A phenylalanine near the C-terminal end of the target, a recombinase family protein from Vibrio parahaemolyticus, lay among leucines on a helical face covered by the starting design, a 93-residue minibinder.

Target sequence: MRLGFVLDDGDLAIQLRALDAARCDQIVQGDALDVVKRLSGGDVLVVWRIDKLATDLSRLQRIIKQVHDAGASLELIFERINSRAGGDFNLPALVNLFEKI

Starting design: GVDIEELMELIEKALKSKKGRKKFFMLMRGFASIKFEEEEEEFEEEEEEEEFEFLEEEEDIDAEKLKKFIRKRLKKLPDSILRLFKRLLRFKQ

Predicted starting complex, target first:
């Protein structure tokens, strides 16, 4: 399942357009940590831009960890990143390194 | 593409302290070793490895030398990775 997450802010229209183009099966809003609890193996959490998901690195790290613990992946449209794509790329590890500097 | 000079402005704060310089150096070392599906650039890796080893030997990494190192590494990264790096740096602000 491709689950789109939006933040209801001044960028809502562009987020909805991006998620529609990304062919999300559902679009939800609310607390990101609650939303990730709905994910199952093989699901994709789709977000327009990483700052809509979290605005501090500790919270972002927790969200990404829970996504990966569920067997799901994170897709960032603006950054053009998939958290599991590219083989050796490790978004959780990179975010963890950034949190510590 | 992503404006490298804007990224360097965001990095400036991290480089003001000895602890920040060391941590950012280690981040760039690890970040630069992430493999991508895009083009391989073989010619300059040997030269960069020597420069990297020189910087690693310093107990307090010179901020200006580190900025030059960072700029070289950033120019080689795909736009998608530079976009992510910019967002992660803004979280540190």
């Amino acid at each position: 399942m491709r689950l789109g997450f939006v933040l209801d802010d001044g960028d809502l229209a562009i987020q909805l357009r991006a998620l529609d183009a990304a062919r999300c099966d559902q679009i939800v809003q609310g607390d990101a940590l609650d939303v990730v609890k709905r994910l199952s193996g093989g699901d994709v959490l789709v977000v327009w831009r990483i700052d809509k998901l979290a605005t501090d690195l500790s919270r972002l790290q927790r969200i990404i960890k829970q996504v990966h613990d569920a067997g799901a992946s994170l897709e960032l449209i603006f950054e053009r990143i998939n958290s599991r794509a590219g083989g050796d790329f490790n978004l959780p590890a990179l975010v963890n390194l950034f949190e510590k500097i | 593409g992503v404006d490298i000079e804007e990224l360097m402005e965001l990095i400036e704060k991290a480089l003001k302290s000895k602890k920040g310089r060391k941590k950012f150096f280690m981040l760039m070392r690890g970040f630069a070793s992430i493999k991508f599906e895009e083009e391989e650039e073989e010619f300059e890796e040997e030269e960069e490895e020597e420069e990297f080893e020189f910087l690693e030997e310093e107990e307090d990494i010179d901020a200006e030398k580190l900025k030059k190192f960072i700029r070289k590494r950033l120019k080689k990264l795909p736009d998608s990775i530079l976009r992510l790096f910019k967002r992660l740096l803004r979280f540190k602000q």

All structures and binding effects were computed, not measured, and could be mistaken.

That phenylalanine, target F98, met binder L27 from helix 2 and binder F85, L88 and L89 from helix 5. Helix 5 also reached more polar parts of the target, around R49 to T55 and F78 to R80. Each round placed one mutation in the working design, meaning the best design up to that point.

## Round 1: S80→L

Binder S80, in helix 5, only grazed target E79, R80 and I81. Predicted engagement of the target waned with S80→L, and serine stayed. The variant could not be placed on the target with confidence. Leucine may have been too greasy or bulky for a spot bordered by charged side chains.

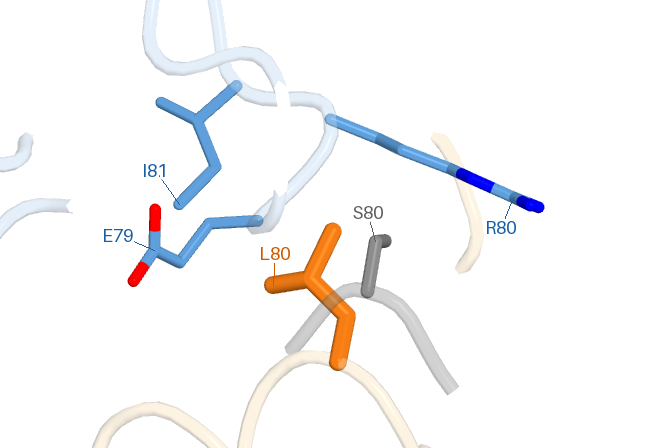
S80→L beside target E79, R80 and I81, with the old side chain in gray, the new one in orange and target residues in blue. Only one of the repeated predictions is pictured each time, with dashes for its possible hydrogen bonds; some don't hold up in repeat predictions, and the text doesn't count them.

## Round 2: L84→I

Binder L84, in helix 5, made glancing contact with target I50, E79, I81, F89, L91 and L94. L84→I registered as a predicted improvement on the working design and was carried forward. Isoleucine settled against target I50, E79, I81 and L91, while binder F91 lost contact with I50. Since the two side chains are isomers, the gain probably came from shape, with branching nearer the backbone suiting this largely hydrophobic pocket.

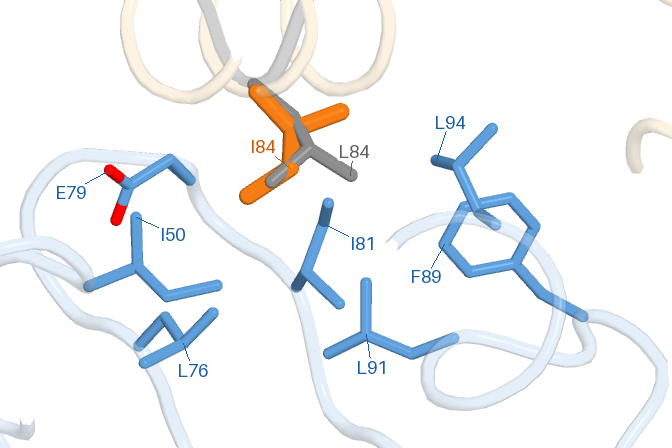
L84→I among target I50, E79, I81, F89, L91 and L94.

## Round 3: K92→M

Binder K92, in helix 5, lay against target L57 and I101 and hydrogen-bonded to the backbone of F98, E99 and I101. The K92→M form was predicted to perform far worse than the working design and was dropped. No reliable binding mode emerged. Methionine resembles the lysine stalk but lacks its ammonium group, which likely anchored the binder to backbone oxygens at the end of the target's last helix.

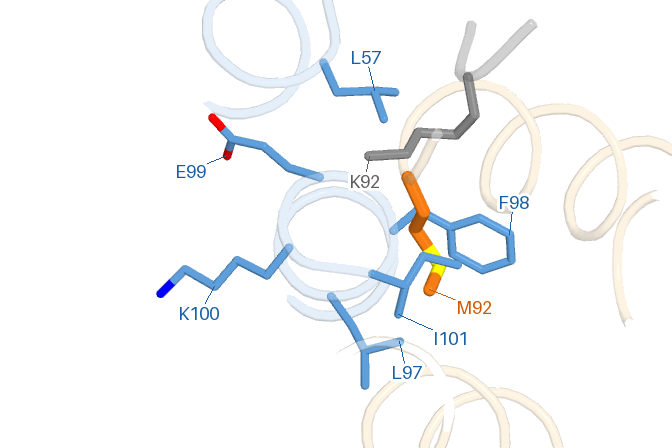
K92→M laid onto the earlier design's pose, near target L57, F98, E99 and I101.

## Round 4: L88→Q

Binder L88, in helix 5, rested on target L94, V95 and F98. In the model, L88→Q severely hindered binding, so leucine stayed. The binder shifted, leaving glutamine against target L57 instead. Among other rearrangements, binder F24 moved from target F98 to I101, and binder R83 lost target F78. The cost of burying a polar amide in a hydrophobic patch was the likely cause.

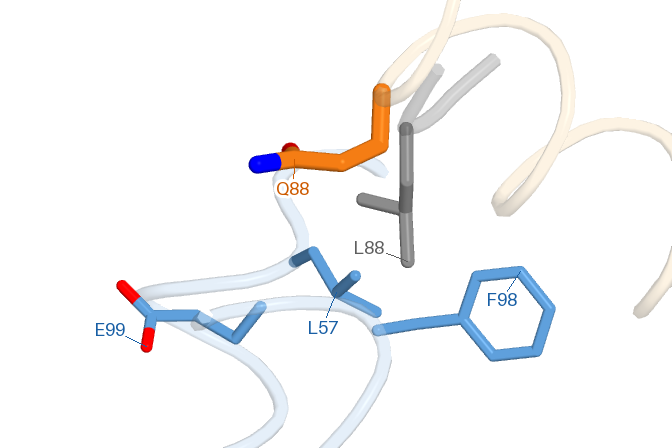
L88→Q with the old binder laid onto the new pose, near target L57, F98 and E99.

## Round 5: L27→M

Binder L27, in helix 2, touched target L94, L97 and F98. Computed affinity after L27→M was essentially unchanged, and the working design kept leucine. Methionine reached the same residues, suggesting that this position could accept another hydrophobic side chain of similar size.

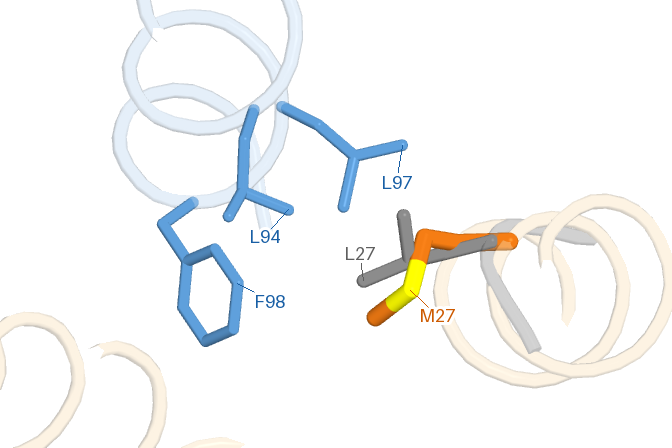
L27→M beside target L94, L97 and F98.

## Round 6: L89→F

Binder L89, in helix 5, leaned on target F98. Modelled engagement fell sharply with L89→F, and the mutation was discarded. The prediction gave no trustworthy arrangement of the complex. With binder L27, F85 and L88 already gathered around F98, there may have been no room for another rigid ring.

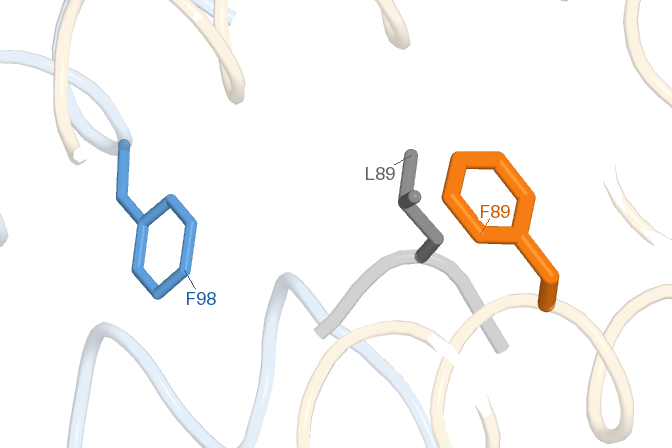
L89→F next to target F98.

## Round 7: L27→Q

Binder L27 still lay across target L94, L97 and F98. L27→Q came out as a predicted regression from the working design and was not kept. Of those partners, glutamine retained only L97. Binder F24 gained target I101, but binder K92 lost its packing there and its hydrogen bond to the E99 backbone. Because the similarly sized methionine had been tolerated, polarity seemed the likelier problem.

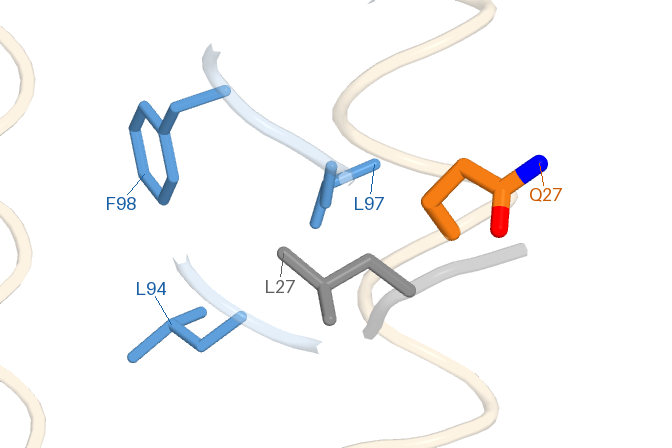
L27→Q beside target L94, L97 and F98.

## Round 8: R87→K

Binder R87, in helix 5, ran along target R49 and I50, bringing its positive charge close to that of R49. Against the target, the R87→K form performed far worse in the prediction, and arginine stayed. The variant's position on the target was uncertain. Lysine preserves the charge, and the contacts did not explain so large a loss.

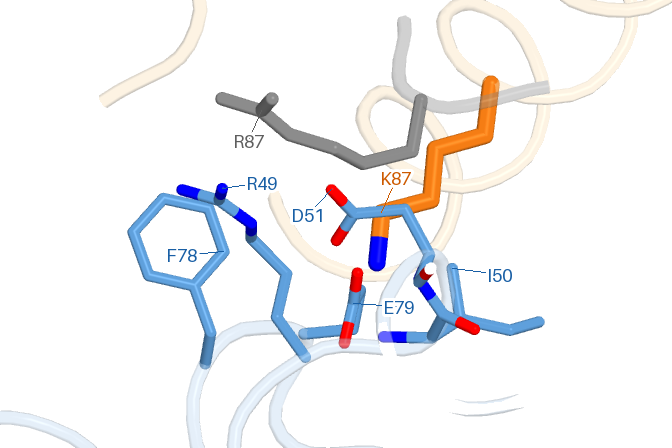
R87→K laid onto the earlier design's pose, near target R49, I50, D51, F78 and E79.

## Round 9: S80→N

In the working design, binder S80 now rested against target R80. S80→N was predicted to help binding and was adopted. Asparagine hydrogen-bonded to the backbone of target R80 and made contact with both R80 and I81. Its amide probably supplied a polar link that serine was too short to make and leucine could not offer.

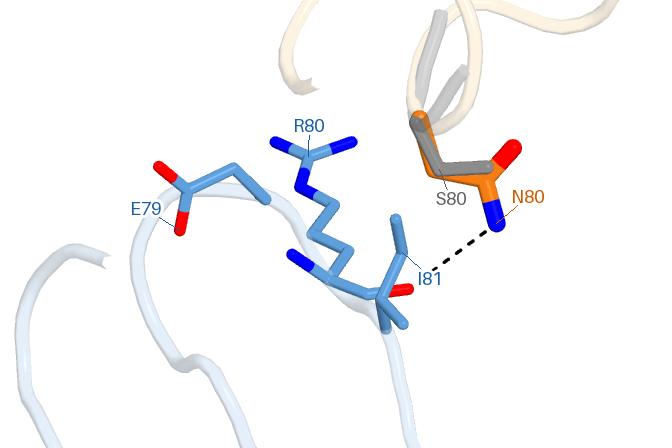
S80→N beside target E79, R80 and I81.

## Round 10: F91→I

Binder F91, in helix 5, covered target D51, T55, D56, L57 and L60. Expected affinity improved after F91→I, which joined the working design. Isoleucine kept all of these partners except L60. Elsewhere, binder I84 gained target L94 and binder N80 lost target I81. A smaller hydrophobic side chain against this partly polar stretch may have let helix 5 seat better.

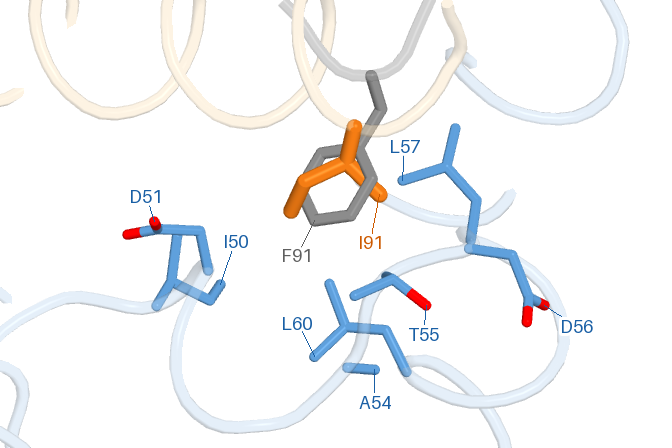
F91→I among target D51, T55, D56, L57 and L60.

## Round 11: E37→P

Binder E37 sat in a loop and had no lasting contact with the target. Predicted engagement persisted almost unchanged with E37→P, and glutamate was retained. Proline found no steady partner either, so neither charge nor backbone flexibility appeared to matter much here.

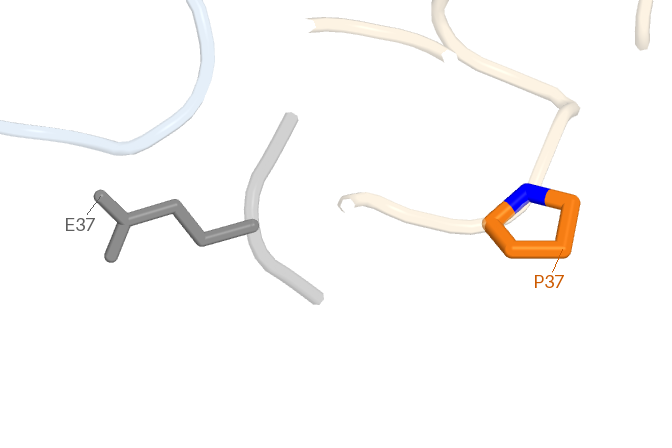
E37→P with the old binder laid onto the new pose and no target residue close enough to be drawn.

## Round 12: R87→I

Binder R87 remained against target I50 and the like-charged R49. R87→I registered no real predicted change from the working design and was not carried forward. Isoleucine touched target R49, I50, D51 and F78, and binder L88 gained I50. Added packing and relief from repulsion may have offset whatever arginine contributed. A positive charge seemed dispensable, leaving the lysine result, obtained on an earlier design, unexplained.

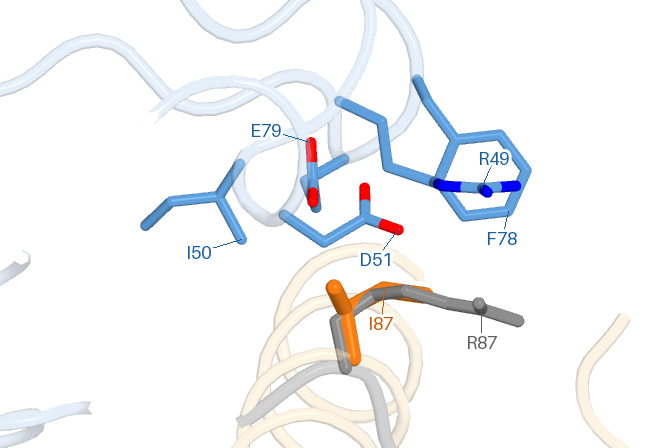
R87→I among target R49, I50, D51, F78 and E79.

## Round 13: A14→F

Binder A14, in helix 1, just brushed the target's terminal residue, I101. The A14→F form was computed to perform better than the working design and replaced it. Phenylalanine pressed against I101, as binder F24 and L27 now did, while binder L15 lost that contact. Binder F31 took over from L27 at target L94, and F24 left target F98. The larger ring plausibly completed a hydrophobic cradle around the end of the target chain.

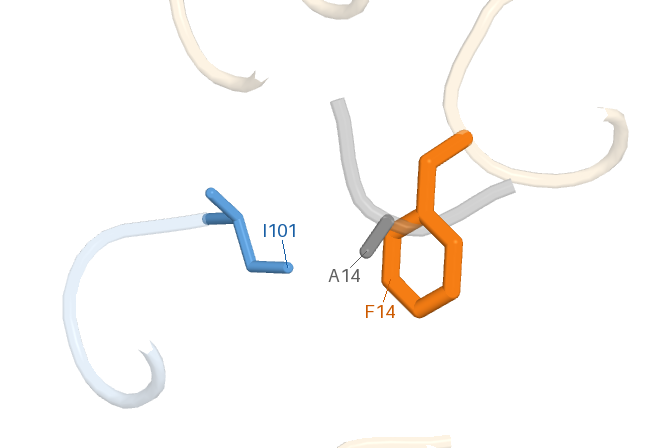
A14→F next to target I101.

## Round 14: L27→Q

With F14 in place, binder L27 contacted target L97, F98 and I101. For this binder, L27→Q hindered predicted binding, and leucine stayed. Glutamine lay against target L97, K100 and I101 but no longer reached F98. As in round 7, the likely cost was poorer hydrophobic cover of that ring, a contact methionine had preserved.

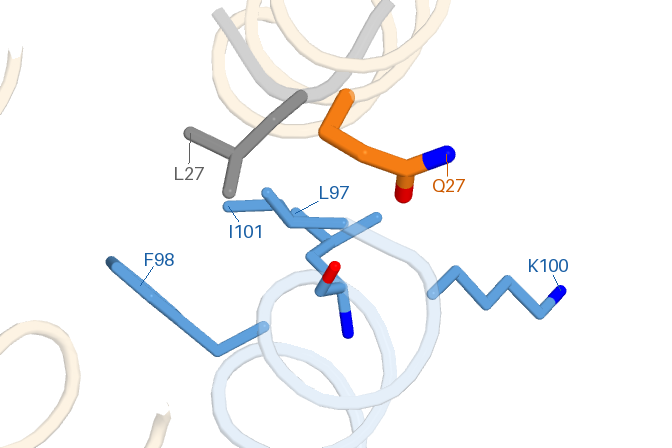
L27→Q beside target L97, F98, K100 and I101.

## Round 15: R87→I

Binder R87 still touched target R49 and I50 in the F14-bearing design, with the two arginine charges close together. Modelled affinity after R87→I was about the same, so arginine remained. Isoleucine met target R49, I50 and D51, and binder L88 again picked up I50. Removing the apparent repulsion had once more brought no clear benefit.

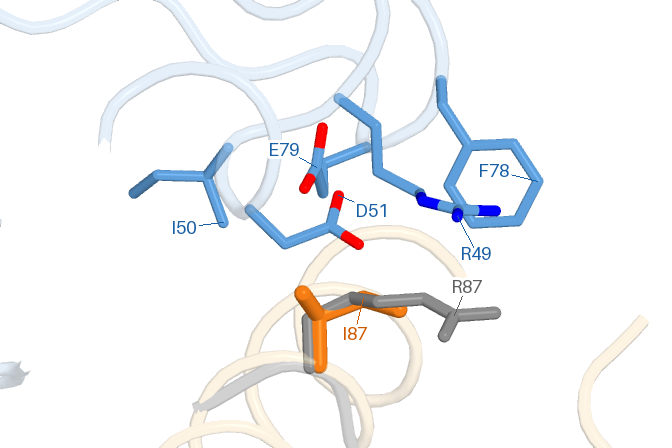
R87→I near target R49, I50, D51, F78 and E79.

## Round 16: F36→I

Binder F36, in a loop, rested on target F89. F36→I was binding-neutral in the prediction and was not adopted. Isoleucine held the same contact, which suggested that the pairing did not depend on two aromatic rings.

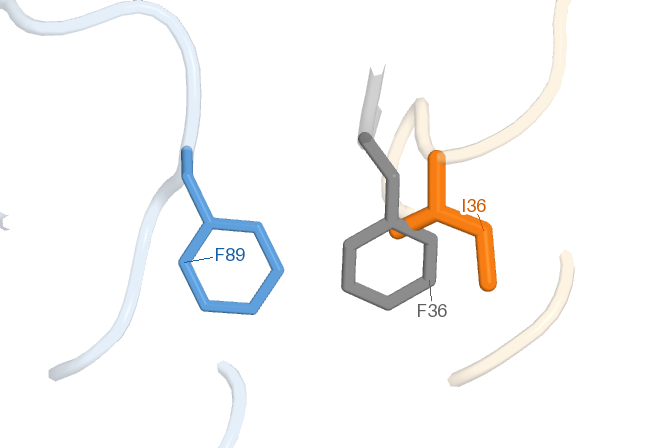
F36→I next to target F89.

## Round 17: I84→Y

Binder I84 was nestled among target I50, E79, I81, L91 and L94. I84→Y produced a large predicted regression from the working design and was rejected. The model could not settle on a bound arrangement. A pocket that distinguished isoleucine from leucine was probably too tight for tyrosine, whose hydroxyl would also be costly to bury.

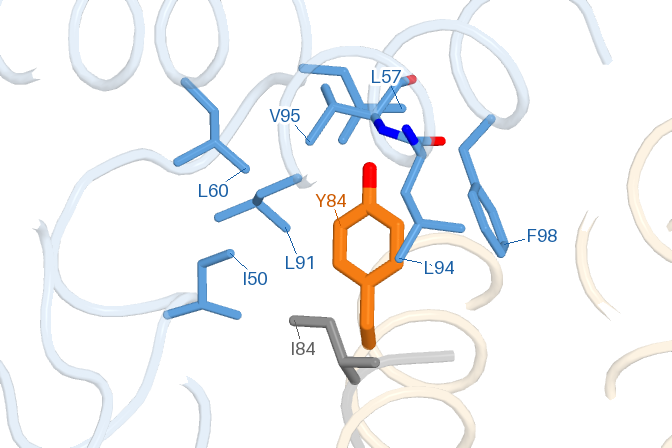
I84→Y laid onto the earlier design's pose, near target I50, L57, L60, L91, L94, V95 and F98.

## Round 18: K23→W

Binder K23, in helix 2, lay against target I101. The K23→W form was predicted to perform far worse than the working design, and lysine stayed. Tryptophan touched target L97, F98 and I101 and hydrogen-bonded to the L97 backbone, while binder K92 gained a bond to the F98 backbone. Binder F24 lost I101, perhaps a sign of a disturbed cradle, but the contacts did not account for the size of the drop.

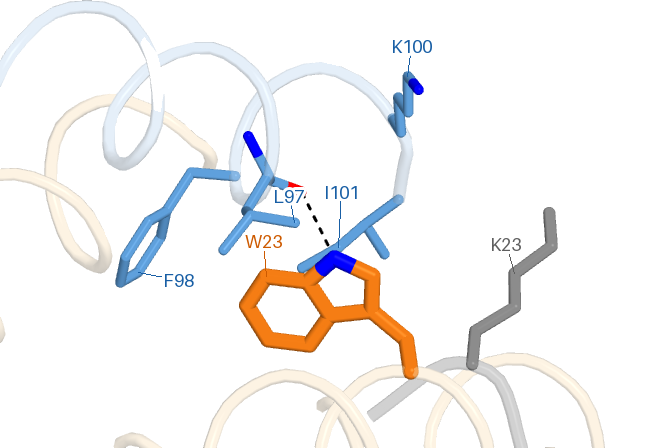
K23→W beside target L97, F98, K100 and I101.

## The resulting design

The best design was the one reached in round 13, carrying A14→F, S80→N, L84→I and F91→I. It was predicted to bind far better than the starting design, and its interface was modelled with confidence.

Final sequence: GVDIEELMELIEKFLKSKKGRKKFFMLMRGFASIKFEEEEEEFEEEEEEEEFEFLEEEEDIDAEKLKKFIRKRLKKLPDNILRIFKRLLRIKQ

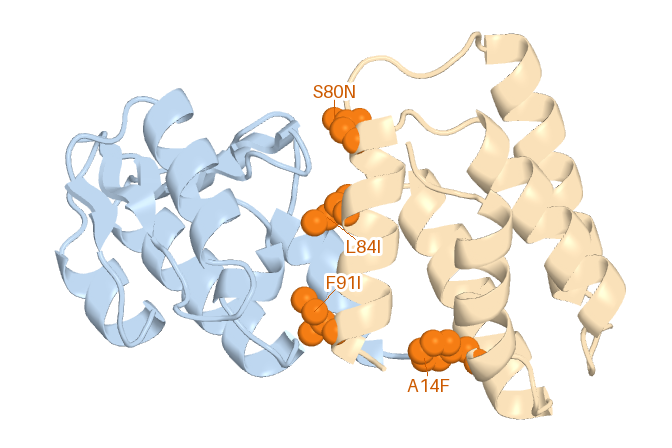
The whole final complex, with the target in pale blue, the binder in pale orange and side chains that differ from the start as orange spheres.

## What the predictions favored

The predictions favored a binder whose helix 5 laid aliphatic side chains on the target's hydrophobic face. Isoleucine was preferred at binder position 84, among target I50, I81, L91 and L94, and leucine at 88 and 89, against target F98. At position 91, isoleucine served better than phenylalanine beside target D51 and T55 to L57. The other binder helices added cover, with leucine or methionine at 27 over target L97 and F98, and phenylalanine at 14 against target I101.

Polar side chains were favored where they reached the target's backbone: asparagine at binder position 80 for target R80, and lysine at 92 for target E99 and I101. There was some freedom in the binder's loop at 36 and 37, and position 87 accepted arginine or isoleucine.

The predictions argued against glutamine at the binder's hydrophobic positions 27 and 88, and against nonpolar replacements at 80 and 92. They also strongly disfavored lysine at 87, tyrosine at 84, phenylalanine at 89 and tryptophan at 23. Adding an aromatic ring helped only at position 14, where a small side chain had scarcely reached the target.